Designing a nanobody against the protease inhibitor Inh

Target, Inh from Wenxinia saemankumensis: MIVPPEPVELEAGLPFMGSWDCDGMARMTFRPDGYDQGGVVLTYAQLEEIVPGRMWGIVMTDGYVVTVEADGSDWLTWHSPQSGDTFRCRRIEEG

Starting nanobody (VHH): EVQLVESGGGLVQAGGSLRLSCVASGITISSSLMAWYRQPPGNERDWVATIIGEYPTYADSVKGRFTVSRDNAKNTLYLQMNSLEPEDTATYYCWDEANKIWGQGTLVTVSS

The site is a stretch of target strands with an adjoining loop that carries P81 and Q82. At the start, binder L33 in CDR1 rests against target I50 and P81. In the framework, Y37 hydrogen-bonds to the backbone of target P81, and W47 lies against P81 and Q82. In CDR2, I52 meets target E48 and G57, Y55 meets target P5 and V59, and T57 meets target G63. In CDR3, E97 lies against target T67 and hydrogen-bonds to it.

Residues are numbered sequentially along each chain, not by an antibody scheme. All structures and all effects of mutation are computed, not measured. Each design mutates the best binder so far, called the incumbent, and is compared with it.

1. Binder S31, in CDR1, only grazes target E48. Does S31K favour binding or disfavour it? Prediction: it favours binding, and this design becomes the incumbent. K31 still only grazes E48, while binder E97 gains contact with target H79. A positive charge near acidic E48 may help without close contact.

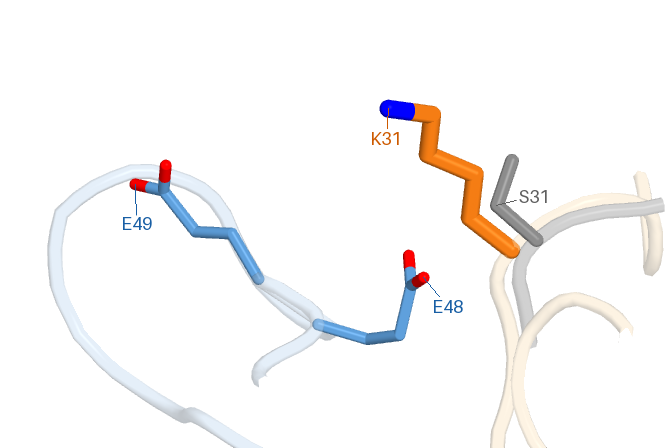
S31K beside target E48 and E49, with the old side chain in gray, the new one in orange and target residues in blue. Throughout, dashed lines are the polar contacts of just the one model drawn; only those that persist from model to model count as bonds in the text.

2. Binder E97 now touches and hydrogen-bonds to target T67 and H79. Is the E97F design worse at binding than the incumbent? Prediction: yes, far worse, so E97 stays. No reliable binding pose emerges. Phenylalanine is bulkier and cannot make glutamate's hydrogen bonds, and either difference could matter.

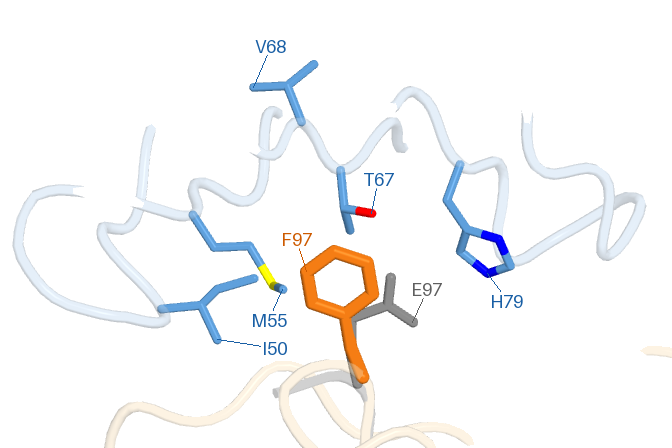
E97F laid onto the earlier design's pose, with target I50, M55, T67, V68 and H79.

3. Binder P56, in CDR2, has no consistent contact with the target. What is the expected effect of P56T on binding? Prediction: enhanced binding, and the mutation is kept. T56 makes no consistent contact either, while binder L33 loses target I50 and binder T57 loses target G63. The contacts do not explain the gain, though removing proline may let the backbone settle differently.

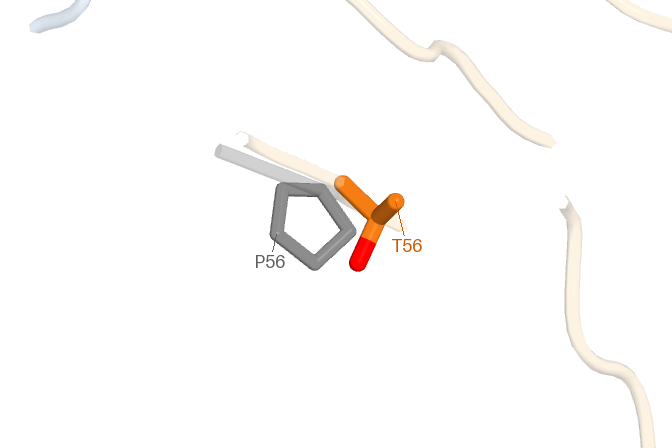
P56T, with no target residue near enough to be drawn.

4. Binder W95, in CDR3, brushes target H79. Does the W95H design lose or gain affinity relative to the incumbent? Prediction: it loses a great deal, and W95 stays. The binder can no longer be placed with confidence. So light a contact hardly accounts for this; the large indole ring may instead support the binder's own structure.

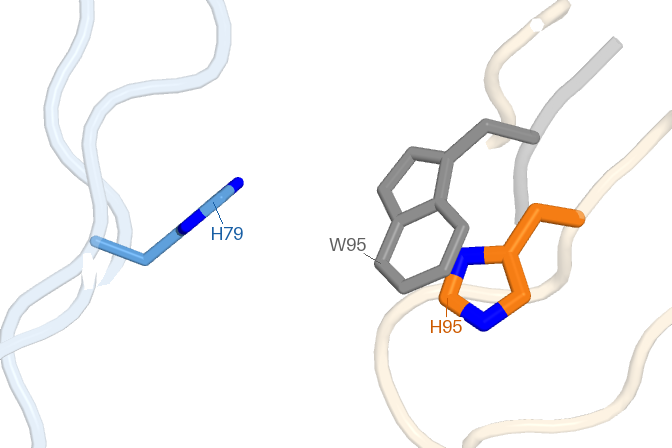
W95H beside target H79.

5. Binder G53, in CDR2, lightly touches target E48. Is the G53H design expected to keep, gain or lose binding? Prediction: it is likely to lose much of its binding, and is set aside. The pose shifts, leaving H53 in faint contact with target T86. A ring probably does not fit where glycine sits in the incumbent.

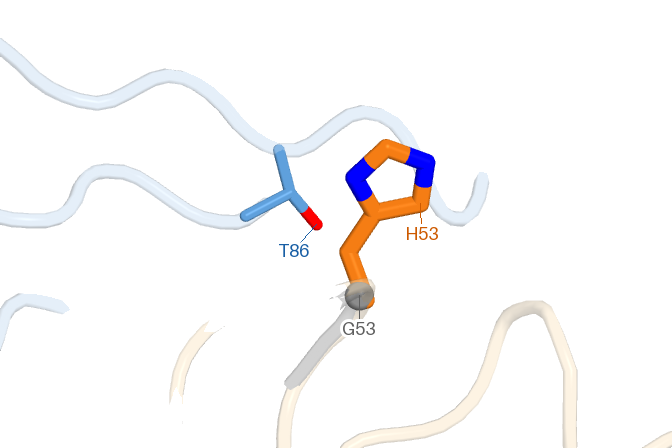
G53H near target T86, with the old binder laid onto the new pose.

6. In the incumbent, binder Y55 rests on target V59 and V65 and hydrogen-bonds to the backbone of G63. Is Y55F expected to increase affinity? Prediction: yes, an increase is expected, and F55 joins K31 and T56 in the incumbent. The hydrogen bond is gone, and the ring lies against V59, G63 and V65. In this largely nonpolar patch, the bond may not repay the cost of stripping water from a hydroxyl.

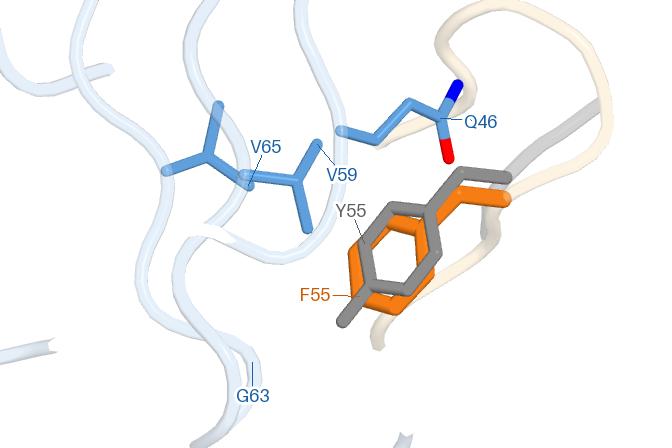
Y55F with target Q46, V59, G63 and V65.

7. Binder F55 covers target V59, G63 and V65. Does F55I favour binding or disfavour it? Prediction: it disfavours binding, so F55 remains. I55 keeps V59 and meets target Q46, but gives up G63 and V65. Isoleucine is also hydrophobic, yet its shorter, branched shape seems unable to span the patch as a flat ring does.

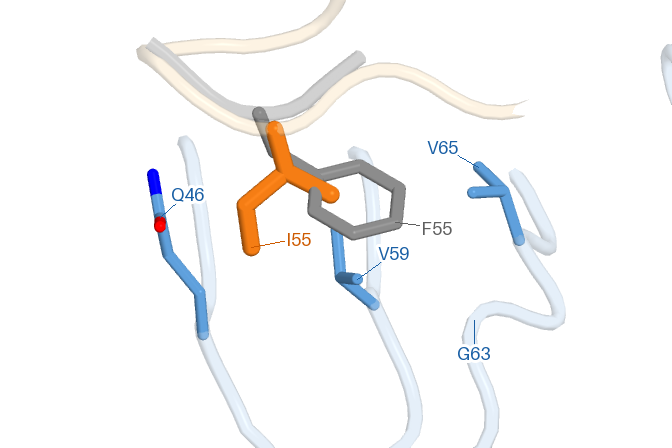
F55I with target Q46, V59, G63 and V65.

8. Binder S32, in CDR1, makes glancing contact with target I50. Is the S32H design worse at binding than the incumbent? Prediction: yes, it is worse, and S32 stays. The contact of H32 with I50 is just as marginal, so the contacts offer no clear reason. The larger side chain may crowd its own loop.

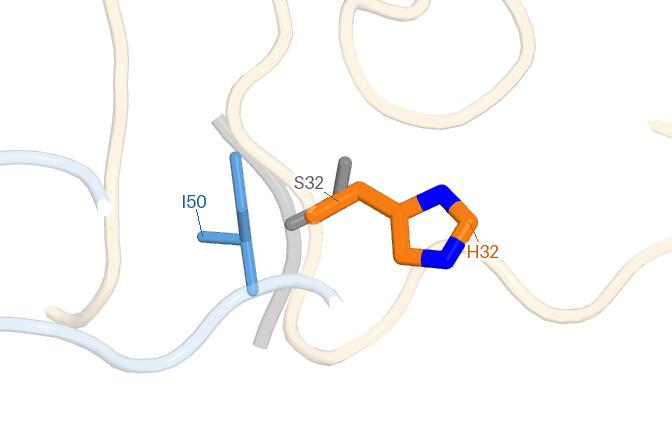
S32H beside target I50.

9. Binder A98, in CDR3, skims target I50, V51 and M55. What is the expected effect of A98G on binding? Prediction: diminished binding, so A98 is retained. G98 skims the same residues as well as target R54, and binder L33 regains target I50. Added contacts need not mean a better design. Glycine may loosen CDR3, and it removes a methyl group from beside nonpolar target residues.

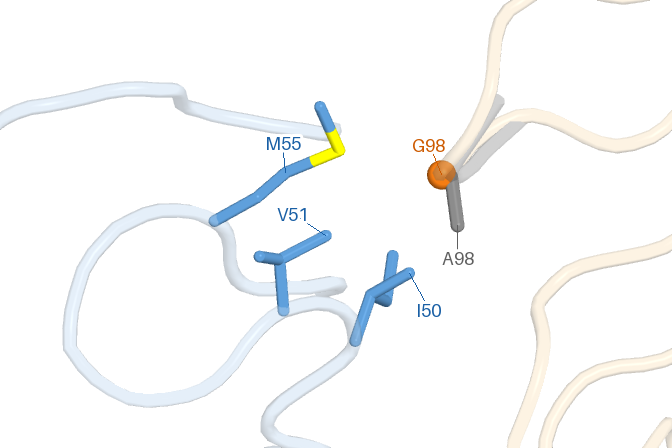
A98G with target I50, V51 and M55.

10. Binder E97 hydrogen-bonds to target T67 and lies against T67 and H79. Does the E97D design lose or gain affinity relative to the incumbent? Prediction: it loses heavily and is dropped. There is no dependable pose to inspect. Aspartate keeps the charge but is one methylene shorter, which suggests that the carboxylate needs glutamate's reach.

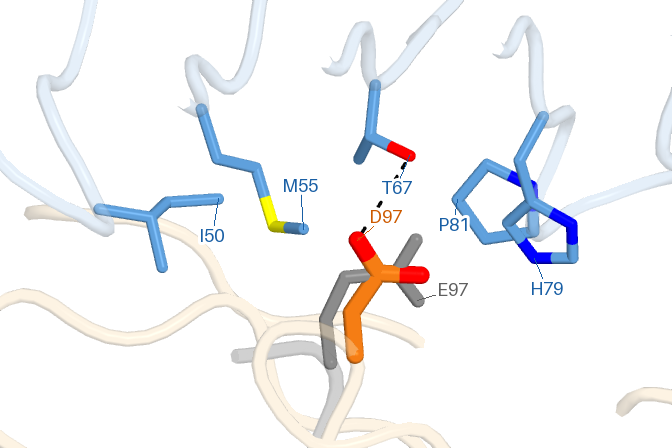
E97D with target I50, M55, T67, H79 and P81.

11. Binder E97 thus still contacts target T67 and H79, with its hydrogen bond to T67. Is the E97I design expected to keep, gain or lose binding? Prediction: it is likely to lose binding, and the incumbent stands. I97 rests against target I50, M55 and H79, but no longer engages T67. Nonpolar contact may partly offset the missing bond, which would explain a smaller loss than with short aspartate or bulky phenylalanine.

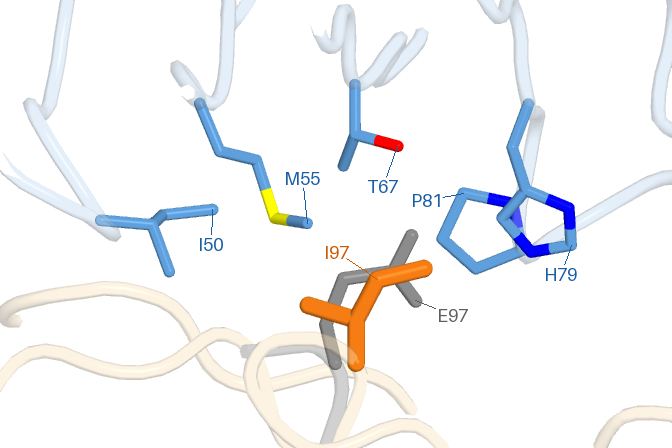
E97I with target I50, M55, T67, H79 and P81.

12. The ring of binder F55 sits on target V59, G63 and V65. Is F55L expected to increase affinity? Prediction: no, a large decrease is expected, and F55 is kept. L55 holds only V59, which binder I52 now touches too. Like isoleucine, leucine leaves G63 and V65 uncovered, so ring shape appears to matter beyond hydrophobicity alone.

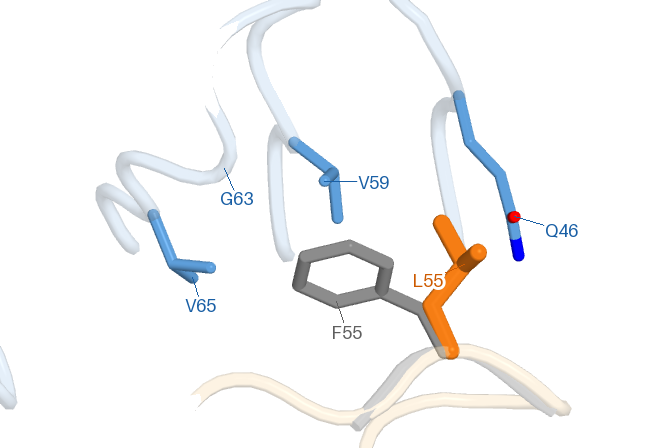
F55L with target Q46, V59, G63 and V65.

13. Binder L33, in CDR1, leans on target P81. Does L33Y favour binding or disfavour it? Prediction: it strongly disfavours binding, and L33 stays. The arrangement of the complex becomes uncertain. Binder Y37 and W47 also gather around P81, so there may be too little room for a long ring with a polar tip.

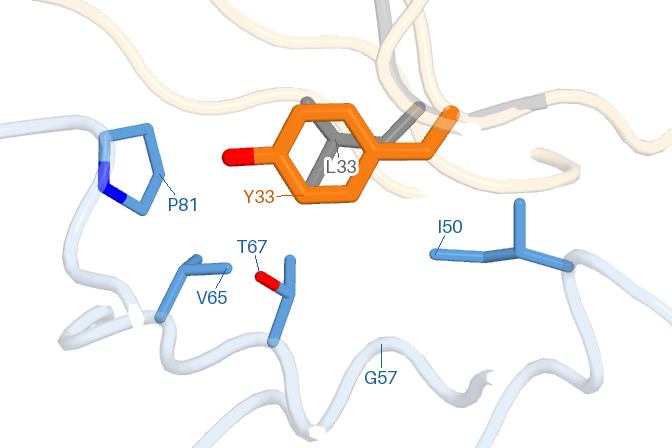
L33Y with target I50, G57, V65, T67 and P81.

14. Binder I52, in CDR2, fits against target E48 and G57. Is the I52Y design worse at binding than the incumbent? Prediction: yes, much worse, so I52 remains. No trustworthy pose is found. Having no side chain, target G57 plausibly leaves a shallow hollow that accepts isoleucine but not tyrosine.

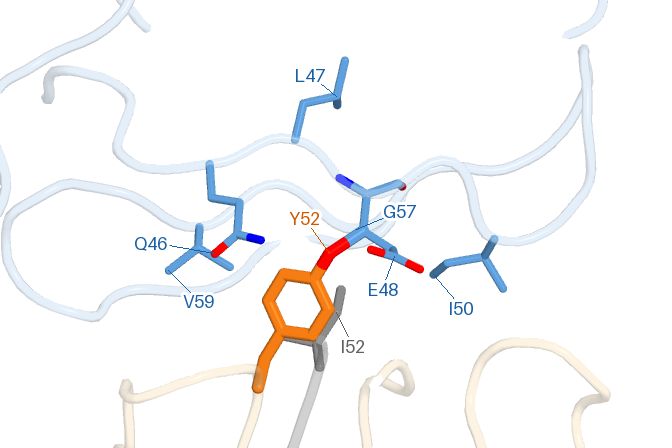
I52Y with target Q46, L47, E48, I50, G57 and V59.

15. Binder L33 contacts target P81, and isoleucine is an isomer of leucine. What is the expected effect of L33I on binding? Prediction: greatly diminished binding, and the incumbent is unchanged. The binder again lacks a reliable placement. Moving the branch next to the backbone may spoil the local fit. Together with L33Y, this suggests a position sensitive to shape as well as size.

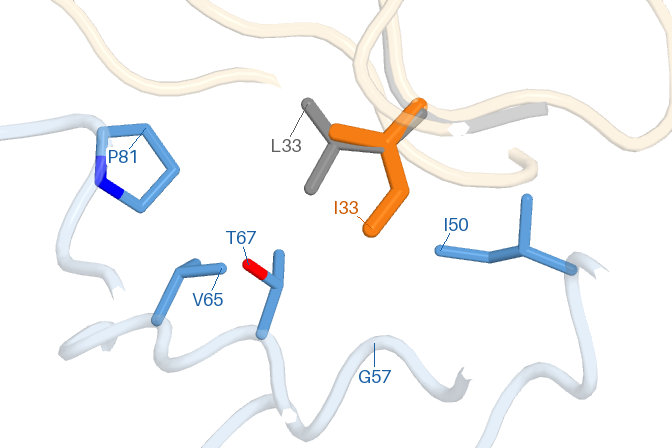
L33I with target I50, G57, V65, T67 and P81.

16. Binder T28, in CDR1, has no lasting target contact, while binder G53 grazes target Q46 and E48. Does the T28S+G53S design lose or gain affinity relative to the incumbent? Prediction: it gains affinity, and both mutations are carried forward. S28 has no lasting contact either, but S53 settles against E48. Serine may fill a space too small for histidine. Neither mutation is tried alone, however, so the gain belongs to the pair.

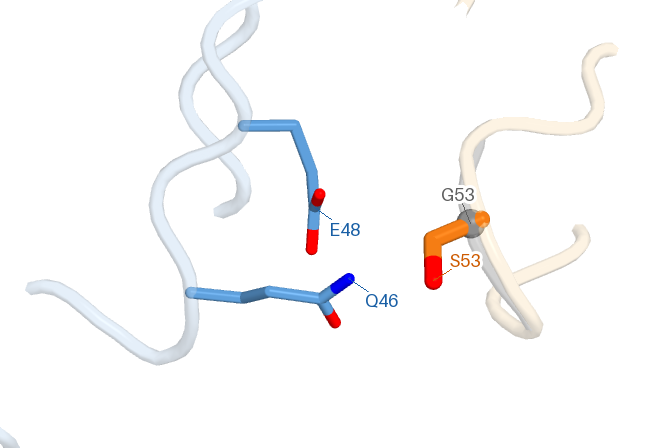
G53S with target Q46 and E48.

17. Binder T50, in CDR2, just reaches target P81. Binder E97 now lies against target I50, T67 and H79 and hydrogen-bonds to T67. Is the T50Y+E97N design expected to keep, gain or lose binding? Prediction: a large loss is likely, and neither mutation is kept. No pose can be assigned with confidence. Tyrosine may crowd P81, and asparagine lacks glutamate's length and charge, but their effects cannot be separated.

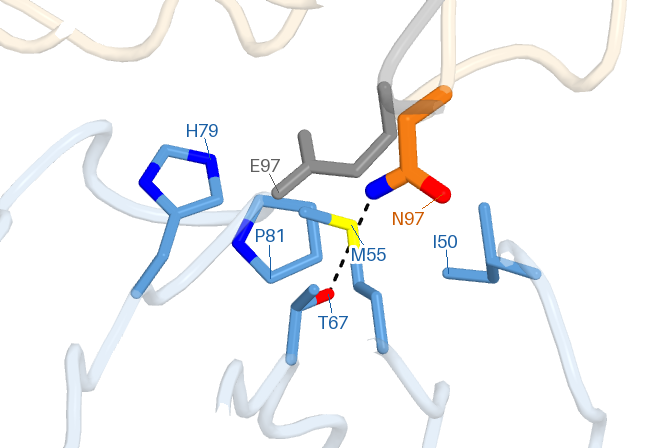
E97N with target I50, M55, T67, H79 and P81.

18. Binder I52 now contacts target E48, I50 and G57, and binder F55 covers target V59, G63 and V65. Is I52V+F55Y expected to increase affinity? Prediction: no, a large decrease is expected, and the incumbent stands. V52 retains only E48. Y55 keeps the ring's contacts and restores the hydrogen bond to the G63 backbone, while binder L33 regains target I50. Valine may underfill its space, and design 6 favours phenylalanine over tyrosine, so both mutations could contribute.

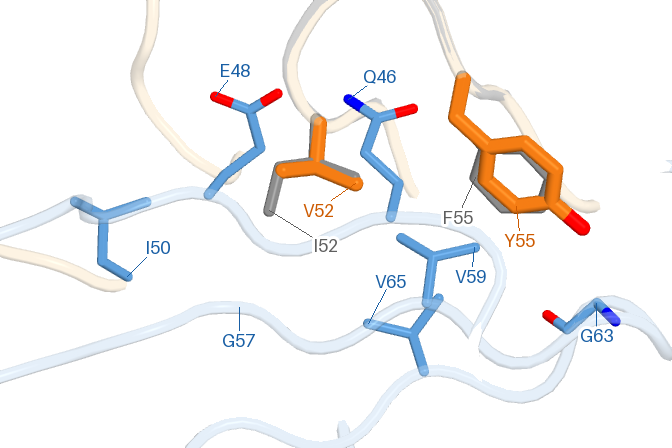
I52V+F55Y with target Q46, E48, I50, G57, V59, G63 and V65.

The best design overall is design 16, which carries T28S+S31K+G53S+Y55F+P56T. It is predicted to bind far better than the starting nanobody, and its interface is modelled with confidence.

Final sequence: EVQLVESGGGLVQAGGSLRLSCVASGISISKSLMAWYRQPPGNERDWVATIISEFTTYADSVKGRFTVSRDNAKNTLYLQMNSLEPEDTATYYCWDEANKIWGQGTLVTVSS

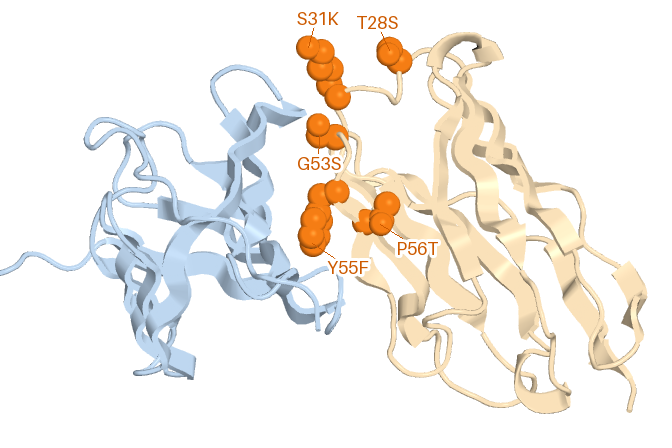
The whole final complex, with the target in pale blue, the binder in pale orange and side chains that differ from the start as orange spheres.

The predictions favour a binder that fits closely along the target's strands and around its P81 loop. Binder position 55 does best with phenylalanine, a nonpolar ring spanning target V59, G63 and V65. Position 97 does best with glutamate, long enough to hydrogen-bond to target T67 while lying against I50 and H79. Isoleucine suits position 52, over target E48, I50 and G57, and leucine suits position 33, against target P81. Framework Y37 and W47 complete the contact with that loop, although no design tests them.

Around this core, the predictions favour binder K31 near target E48, threonine over proline at binder position 56, and a small residue at 53, where serine is supported only together with T28S. They also favour keeping binder S32, W95 and A98, light as their contacts are. They argue against introducing rings at binder positions 32, 33, 52, 53 and 97, and against replacing the ring at 55 with a branched aliphatic chain. Even conservative swaps call for care here: L33I and E97D preserve the side chain's chemical class, yet both bring large predicted losses in binding.